Client: My target is a DUF3253 domain-containing protein from Alphaproteobacteria, and the sequence may be one domain of it. The binder is a nanobody. Residues are counted straight along each chain, not by an antibody numbering scheme.

Target sequence: MTDPRAATLSLLAHRAPEATICPSEVARAISPDWRGAMPAVHFAIDGLVRDGLVRLSWKGQRLATRSGPYRIGHPDED

Starting nanobody: QVQLQESGGGLVQAGGSLRLSCAASGNSFSLSNMGWYRQAPGKEREFVAAILGRDILVYADSVKGRFTISRDNAKNTVYLQMNSLKPEDTAVYYCASLGRAYWGQGTQVTVSS

Here is the predicted structure of the unmutated complex.
């Protein structure tokens, strides 16, 4: 699996419904050089946020924009 | 608050089929990611299938090609069509709203050899 968008959605779906994942888990799923994959992962996740398919948080607080560290989760229905 | 109710479980012979339903009520259903999970006795609850947004489908490897998840937003209902059932599919099947983790009560599926 080499598509960071698909990898993100698959990893997240396979976890518990309330779980979050970090972007490095996505990068590791798509590349043996996971650090090199991070920019593509961040870009794909920005697209998923725009599409309403994921939501970003850090230390339990929702992020409106990606800046610094973040976790990826399912969108809440608030 | 979302309430989920599963139905459609039962006893079936190996090779048979069942269709599970998950009816949702409460807040808007059409905007949520939804999934099916299952738990056999003495095992951890495991992912089966999810429908994300309108039409993105994800399946566990163990059910690919045999199970199909779908939704009918007009009825606020998610379905799991289970074909070619095997005894190892025996479990309580739970519907879940993803994110806030609302869970249904579960429906028993028993597949006899």
């Amino acid at each position: 699996m080499t598509d960071p968008r698909a990898a993100t959605l698959s990893l997240l779906a396979h976890r518990a419904p309330e779980a979050t994942i970090c972007p490095s888990e996505v990068a590791r799923a798509i590349s043996p050089d996971w650090r090199g994959a991070m920019p593509a992962v961040h870009f794909a996740i920005d697209g998923l946020v725009r599409d309403g398919l994921v939501r970003l948080s850090w230390k339990g607080q929702r992020l409106a924009t990606r800046s610094g560290p973040y976790r990826i989760g399912h969108p809440d229905e608030d | 608050q979302v309430q989920l109710q599963e139905s459609g479980g039962g006893l079936v012979q190996a090779g048979g089929s069942l269709r599970l339903s998950c009816a949702a009520s409460g807040n808007s259903f059409s905007l949520s990611n939804m999934g099916w999970y299952r738990q056999a006795p003495g095992k951890e609850r495991e992912f089966v299938a999810a429908i994300l947004g309108r039409d993105i489908l994800v399946y566990a490897d163990s059910v690919k090609g045999r199970f199909t998840i779908s939704r009918d937003n007009a009825k606020n209902t998610v379905y799991l069509q289970m074909n070619s059932l095997k005894p190892e599919d025996t479990a309580v099947y739970y519907c879940a709203s993803l994110g806030r983790a609302y869970w249904g009560q579960g429906t028993q599926v028993t597949v006899s050899s």

How does the starting design sit?

Consultant: Every structure and every binding effect discussed here is a computer prediction; nothing has been measured. In the model, the nanobody covers a greasy helical patch of the target (Leu9, Ser10, Ala13, His14) and nearby loops, including Pro17, Leu53 and an acidic tail at Asp76 and Glu77. From CDR2, Leu52, Ile56 and Val58 lie against the helices. From CDR3, Leu98 covers target Pro17 and His74, while Gly99 pairs backbone to backbone with Pro17. Framework residues Tyr37, Phe47 and Trp103 add aromatic surface, and CDR1 reaches the tail through Ser32 and Asn33.

Client: That design is the first parent. Trial 1 is glycine 99 to alanine, in CDR3. How does it fare?

Consultant: It is strongly disfavored by the calculation, so the parent stays. Gly99 makes a backbone-to-backbone hydrogen bond with target Pro17. With alanine, the model no longer settles on a reliable arrangement, so there are no new contacts to interpret. Presumably even a methyl group is too much where the two backbones run so close.

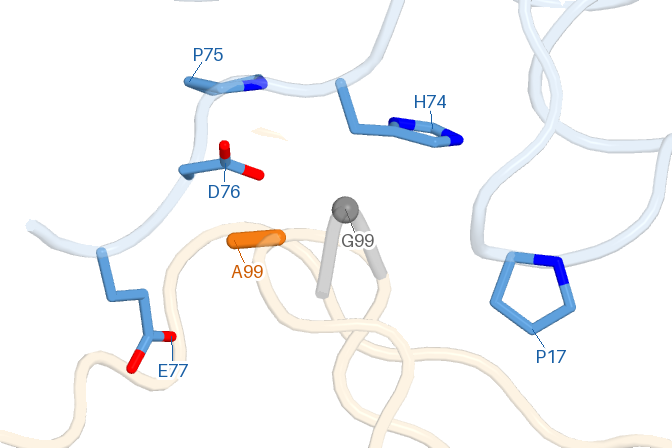
Glycine 99 to alanine, laid onto the parent's pose, near target Pro17, His74, Pro75, Asp76 and Glu77; the old side chain is gray, the new one orange and the target blue. In every panel, a dashed line is a polar contact in that particular model; the discussion ignores those that don't recur across predictions.

Client: Trial 2 is glycine 53 to valine, in CDR2.

Consultant: The model sees no real difference, and the parent is kept. Gly53 only grazes target Leu53, whereas valine lies firmly against it. Arg54 and Asn33 also pick up contacts. The extra greasy contact probably adds little at this edge of the interface.

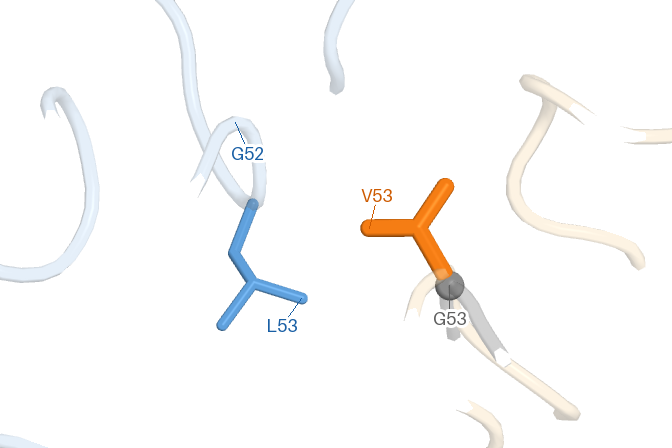
Glycine 53 to valine, beside target Gly52 and Leu53.

Client: Trial 3 is asparagine 27 to tyrosine, in CDR1.

Consultant: By the model, it is about as likely to bind as the parent, which stays in place. Asn27 sits at the fringe of target Glu77. Tyrosine covers that residue more fully, and the backbone of Arg100 gains a hydrogen bond to Asp76. An uncharged ring probably has little to offer an acidic side chain.

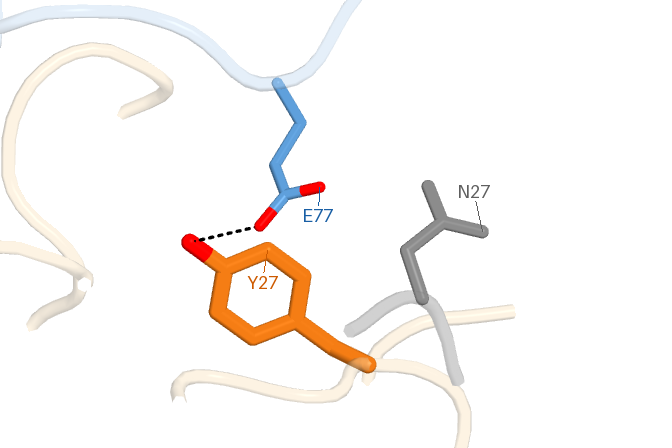
Asparagine 27 to tyrosine, beside target Glu77.

Client: Trial 4 makes two mutations in CDR1 together: leucine 31 to alanine and serine 32 to histidine.

Consultant: The pair is favored by the calculation and becomes the new parent. Residue 31 lies at the margin of target Glu77 before and after. Ser32 both hydrogen-bonds to Glu77 and rests against it; His32 keeps only the resting contact. So the contacts don't explain the gain, and since the mutations came together, neither can be credited alone.

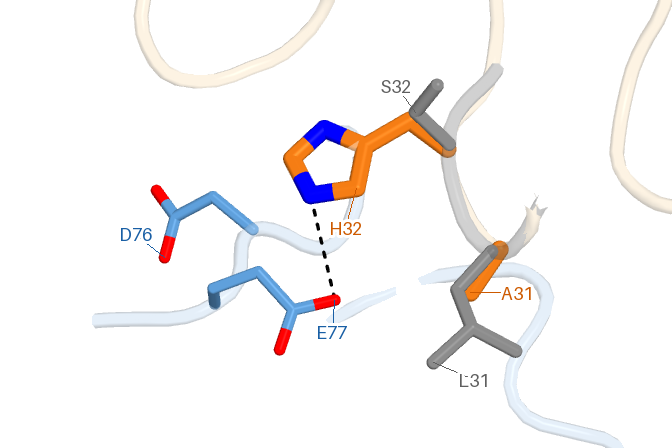
Leucine 31 to alanine and serine 32 to histidine, near target Asp76 and Glu77.

Client: With Ala31 and His32 in the parent, trial 5 is tyrosine 59 to glutamine, at the end of CDR2.

Consultant: This one is a better predicted binder, and it is carried forward. Tyr59 is only loosely near target His14, and so is Gln59. Elsewhere, Tyr37 loses its hydrogen bond to the backbone of Arg15, so the listed contacts offer no reason for the gain. One possibility is that a large aromatic ring is poorly used at a spot with so little to press against.

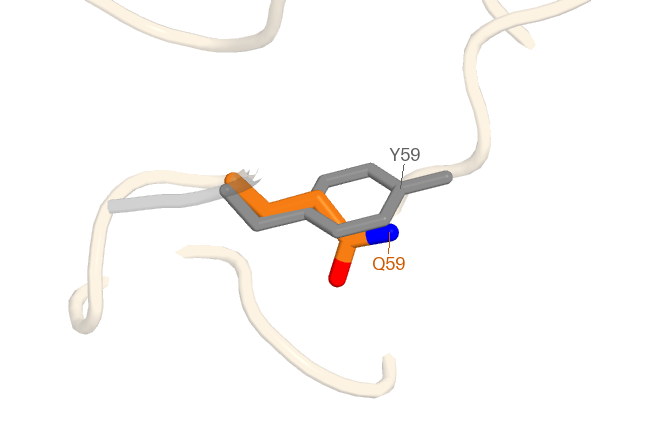
Tyrosine 59 to glutamine, with no target residue close enough to be drawn.

Client: Trial 6 is arginine 100 to lysine, in CDR3.

Consultant: The prediction barely moves, and the parent remains. Arg100 lies along target Asp76 and also hydrogen-bonds to it through its own backbone. Lysine keeps the backbone bond but loses the side-chain packing. Both residues carry a positive charge, which likely suits the acidic tail either way.

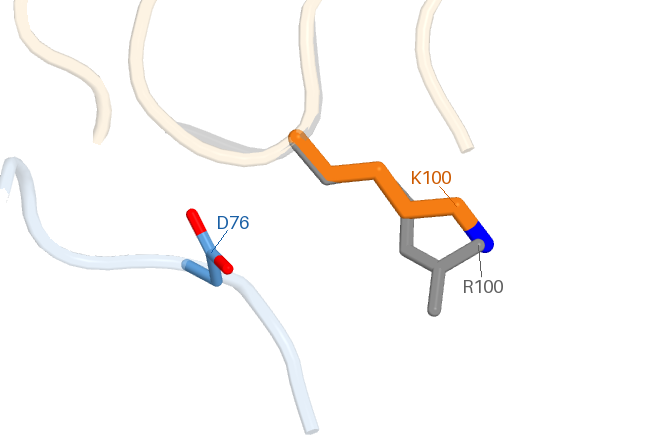
Arginine 100 to lysine, beside target Asp76.

Client: Trial 7 is alanine 101 to tyrosine, also in CDR3.

Consultant: It is a much poorer predicted binder, and the parent is unchanged. In this parent, Ala101 rests on target Pro17. Tyrosine moves over to Glu18 instead, and although Tyr37 regains its hydrogen bond to the backbone of Arg15, that doesn't rescue the design. The likely problem is bulk where a small residue had fitted closely.

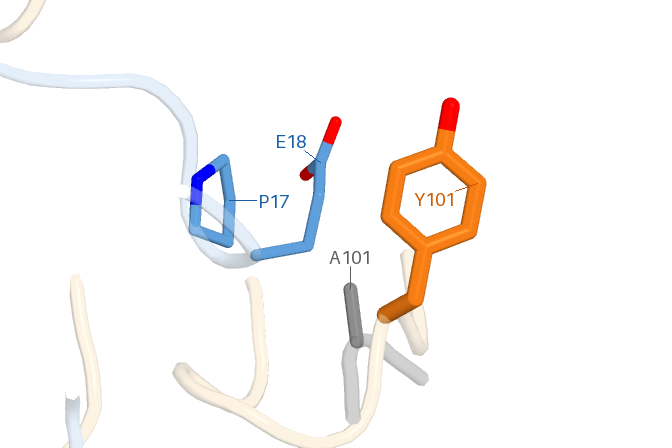
Alanine 101 to tyrosine, near target Pro17 and Glu18.

Client: Trial 8 is leucine 98 to glycine, in the same loop.

Consultant: By the model, this variant is less likely to bind, so it is dropped. Leu98 covers target Pro17 and His74. Glycine, with no side chain, only skims those residues and their neighbors, and new packing by Ala96 on Pro17 doesn't make up for it. The simplest inference is lost greasy contact.

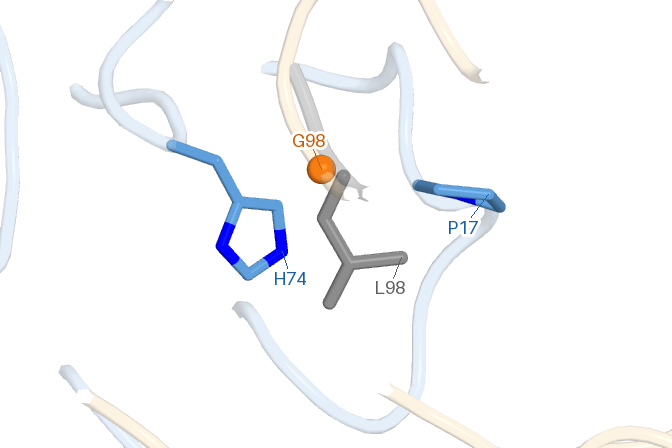
Leucine 98 to glycine, beside target Pro17 and His74.

Client: Trial 9 is isoleucine 56 to leucine, in CDR2. The two are nearly the same size.

Consultant: Even so, the calculation disfavors it heavily, and the parent holds. Ile56 touches target Leu9 and Leu53; Leu56 keeps Leu9 but lets go of Leu53. The two side chains are equally greasy but branch differently, so shape may matter here. The one lost contact seems a thin explanation for so large a drop.

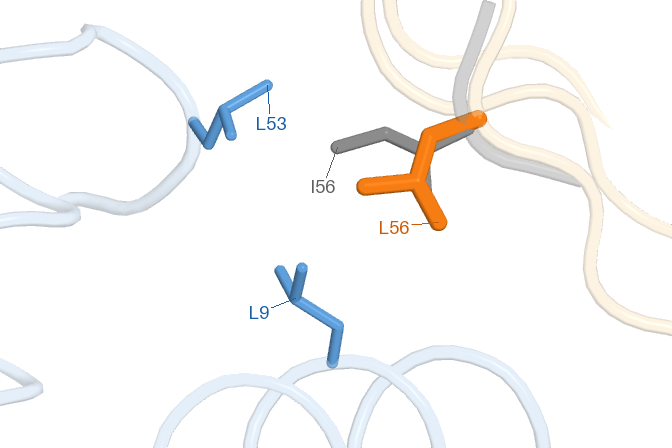
Isoleucine 56 to leucine, near target Leu9 and Leu53.

Client: Trial 10 is leucine 52 to phenylalanine, also in CDR2.

Consultant: The model rates this variant more likely to bind, and it becomes the parent. Leu52 packs against target Leu9 alone. Phe52 keeps that contact and adds Ala13 and His74, while Ile56 gives up its contact with Leu53. A larger, aromatic side chain probably fills this greasy surface better. The result also shows that losing the Leu53 contact need not be harmful in itself.

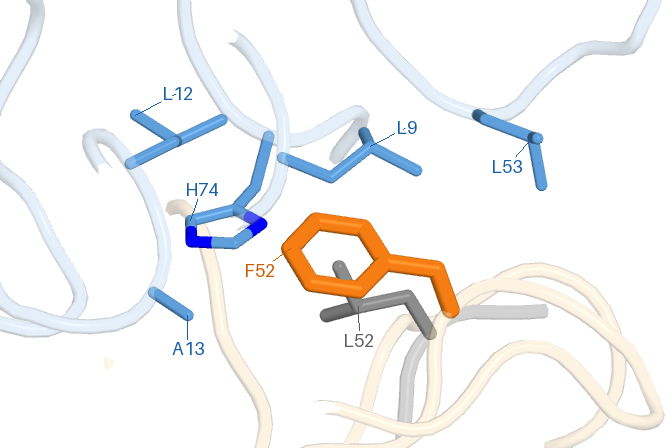
Leucine 52 to phenylalanine, among target Leu9, Leu12, Ala13, Leu53 and His74.

Client: The parent now carries Ala31, His32, Gln59 and Phe52. Trial 11 is alanine 101 to arginine, placing a positive charge near Glu18.

Consultant: This is a poorer predicted binder, and the parent stays. Arginine does form a salt bridge with target Glu18, and Tyr37 and Ala96 gain contacts too. But Ala101's own packing on Pro17 is gone. As with tyrosine here, a long side chain seems to cost more than its new contacts return.

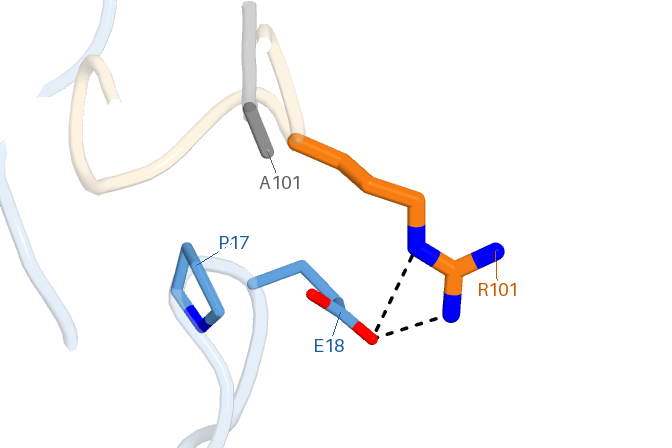
Alanine 101 to arginine, near target Pro17 and Glu18.

Client: Trial 12 is valine 58 to threonine, in CDR2.

Consultant: Threonine is disfavored by the calculation, and valine is kept. Val58 packs on target Leu9, Ser10 and Ala13; Thr58 stays near all three but touches them only lightly. The two side chains are similar in size, so the added polarity on a mostly greasy patch is the likely cost.

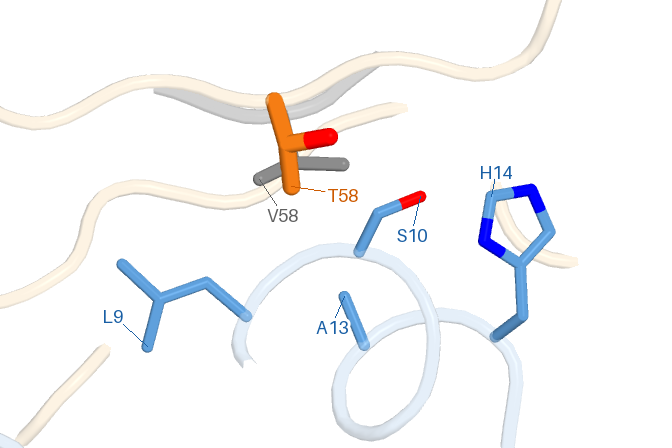
Valine 58 to threonine, near target Leu9, Ser10, Ala13 and His14.

Client: Trial 13 returns to CDR1, with histidine 32 to methionine.

Consultant: Its predicted binding is essentially level with the parent's, which is retained. In this parent, His32 makes only slight contact with target Pro75 and Glu77, and Met32 has no lasting contact with the target at all. With so little resting on this side chain, the exchange plausibly matters little.

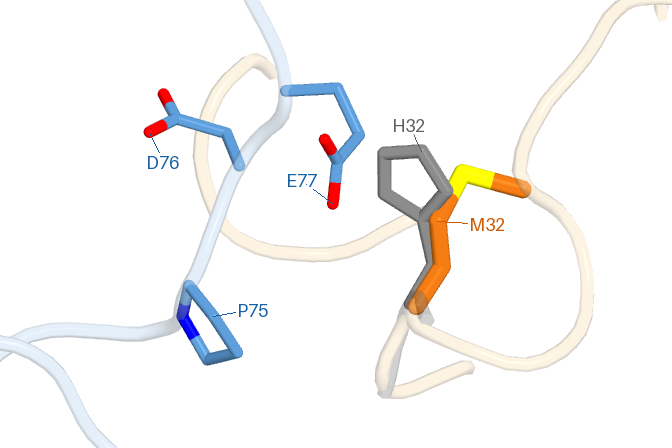
Histidine 32 to methionine, near target Pro75, Asp76 and Glu77.

Client: Trial 14 is glutamine 59 to serine.

Consultant: Nothing much changes in the prediction, and glutamine remains in the parent. Both side chains stay at the outskirts of target His14. Serine is smaller but also polar, so this position appears indifferent to the choice between them.

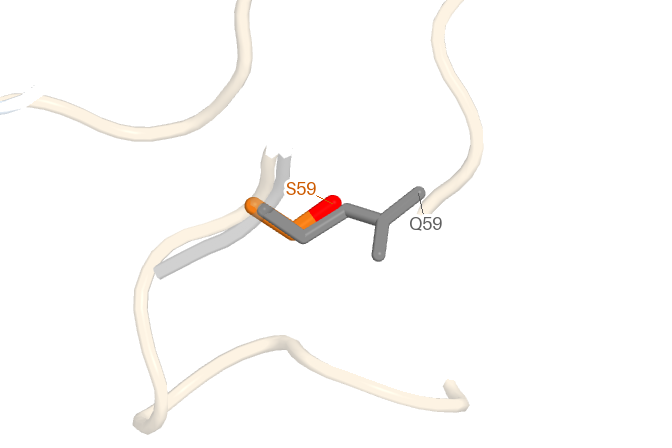
Glutamine 59 to serine, with no target residue close enough to be drawn.

Client: Trial 15 is leucine 98 to isoleucine, in CDR3.

Consultant: The model makes it far less likely to bind, so leucine stays. Isoleucine still packs on target Pro17 and His74, as leucine does, but Ala101 loses its hold on Pro17. The different branching may unsettle the loop, though the contacts only partly account for so large a fall.

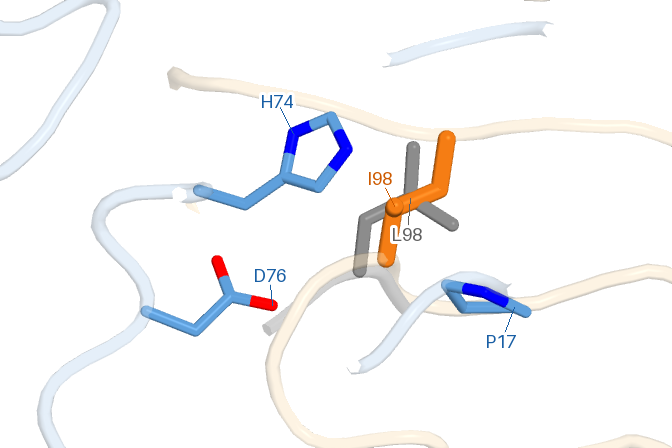
Leucine 98 to isoleucine, near target Pro17, His74 and Asp76.

Client: Trial 16 is glycine 53 to serine, in CDR2.

Consultant: The calculation disfavors it by a wide margin, and the parent is kept. Gly53 barely meets target Leu53, while serine hydrogen-bonds to the backbone of target Gly52. Arg54 and Tyr37 also gain contacts. On paper the interface looks richer, so the contacts don't explain the result. Size alone can't either, since the larger valine was tolerated in an earlier parent.

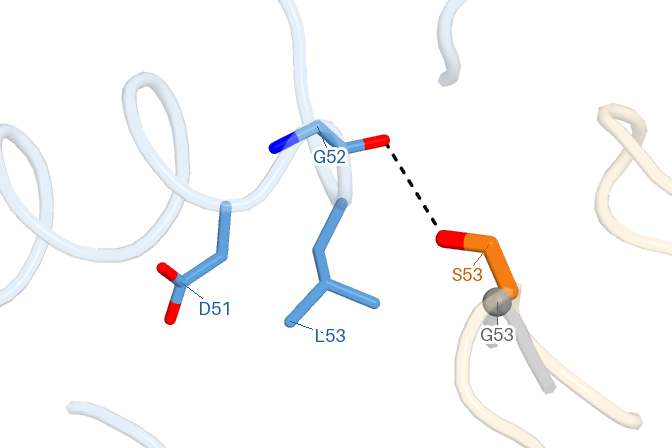
Glycine 53 to serine, near target Asp51, Gly52 and Leu53.

Client: Trial 17 is glycine 99 to glutamine, in CDR3.

Consultant: It is a poorer predicted binder, and the parent stands. The backbone pairing with target Pro17 disappears, and Gln99 rests on Pro75 instead. Arg100 gains a salt bridge with Glu77, but Tyr37 and Ala101 lose their packing on Pro17, and Val58 its packing on Ala13. As with alanine, a side chain at this position probably interferes with the close backbone approach.

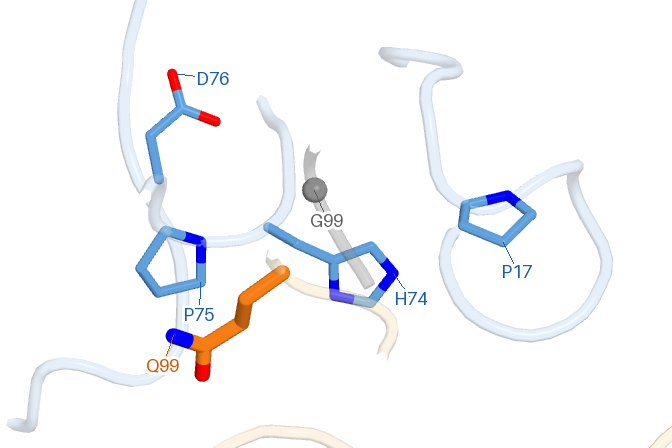
Glycine 99 to glutamine, near target Pro17, His74, Pro75 and Asp76.

Client: Which design is the overall best?

Consultant: The parent from trial 10, with Ala31, His32, Phe52 and Gln59. It is a far better predicted binder than the starting design, and its modelled interface is confident.

Final nanobody: QVQLQESGGGLVQAGGSLRLSCAASGNSFSAHNMGWYRQAPGKEREFVAAIFGRDILVQADSVKGRFTISRDNAKNTVYLQMNSLKPEDTAVYYCASLGRAYWGQGTQVTVSS

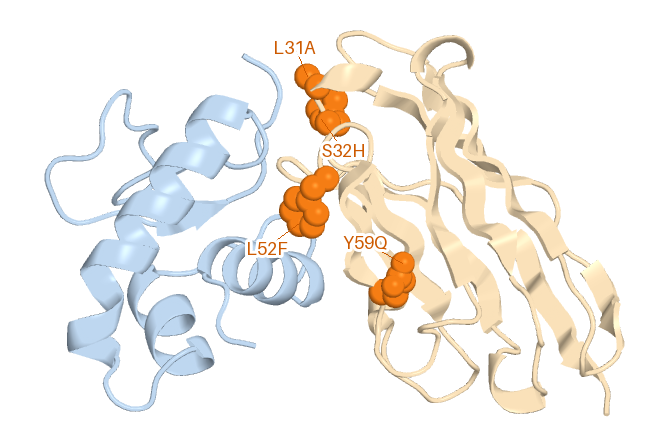
The whole final complex, with the target pale blue, the binder pale orange and the side chains that differ from the start shown as orange spheres.

Client: What does this target want from a binder?

Consultant: The predictions favor a greasy, well-shaped center. On the helical patch, position 52 does better with phenylalanine than leucine, and position 58 wants valine rather than the more polar threonine. Position 56 preferred isoleucine to leucine, though that was tested only before Phe52 arrived, and the reason is unclear.

Around target Pro17, CDR3 should stay compact: glycine at 99 for the backbone pairing, alanine at 101, and leucine at 98, where both glycine and isoleucine fared worse. Avoid bulk at 101, even when it brings a salt bridge to Glu18.

Near the acidic tail, position 100 accepts either arginine or lysine. Alanine 31 and histidine 32 helped as a pair, but their separate shares are unknown, and methionine does as well as histidine at 32. At 59, glutamine improved on tyrosine, and serine matches it. Glycine is the safe choice at 53: valine was neutral, serine much worse. The broader lesson is that added contacts, even hydrogen bonds and salt bridges, don't guarantee a better prediction if the central fit suffers.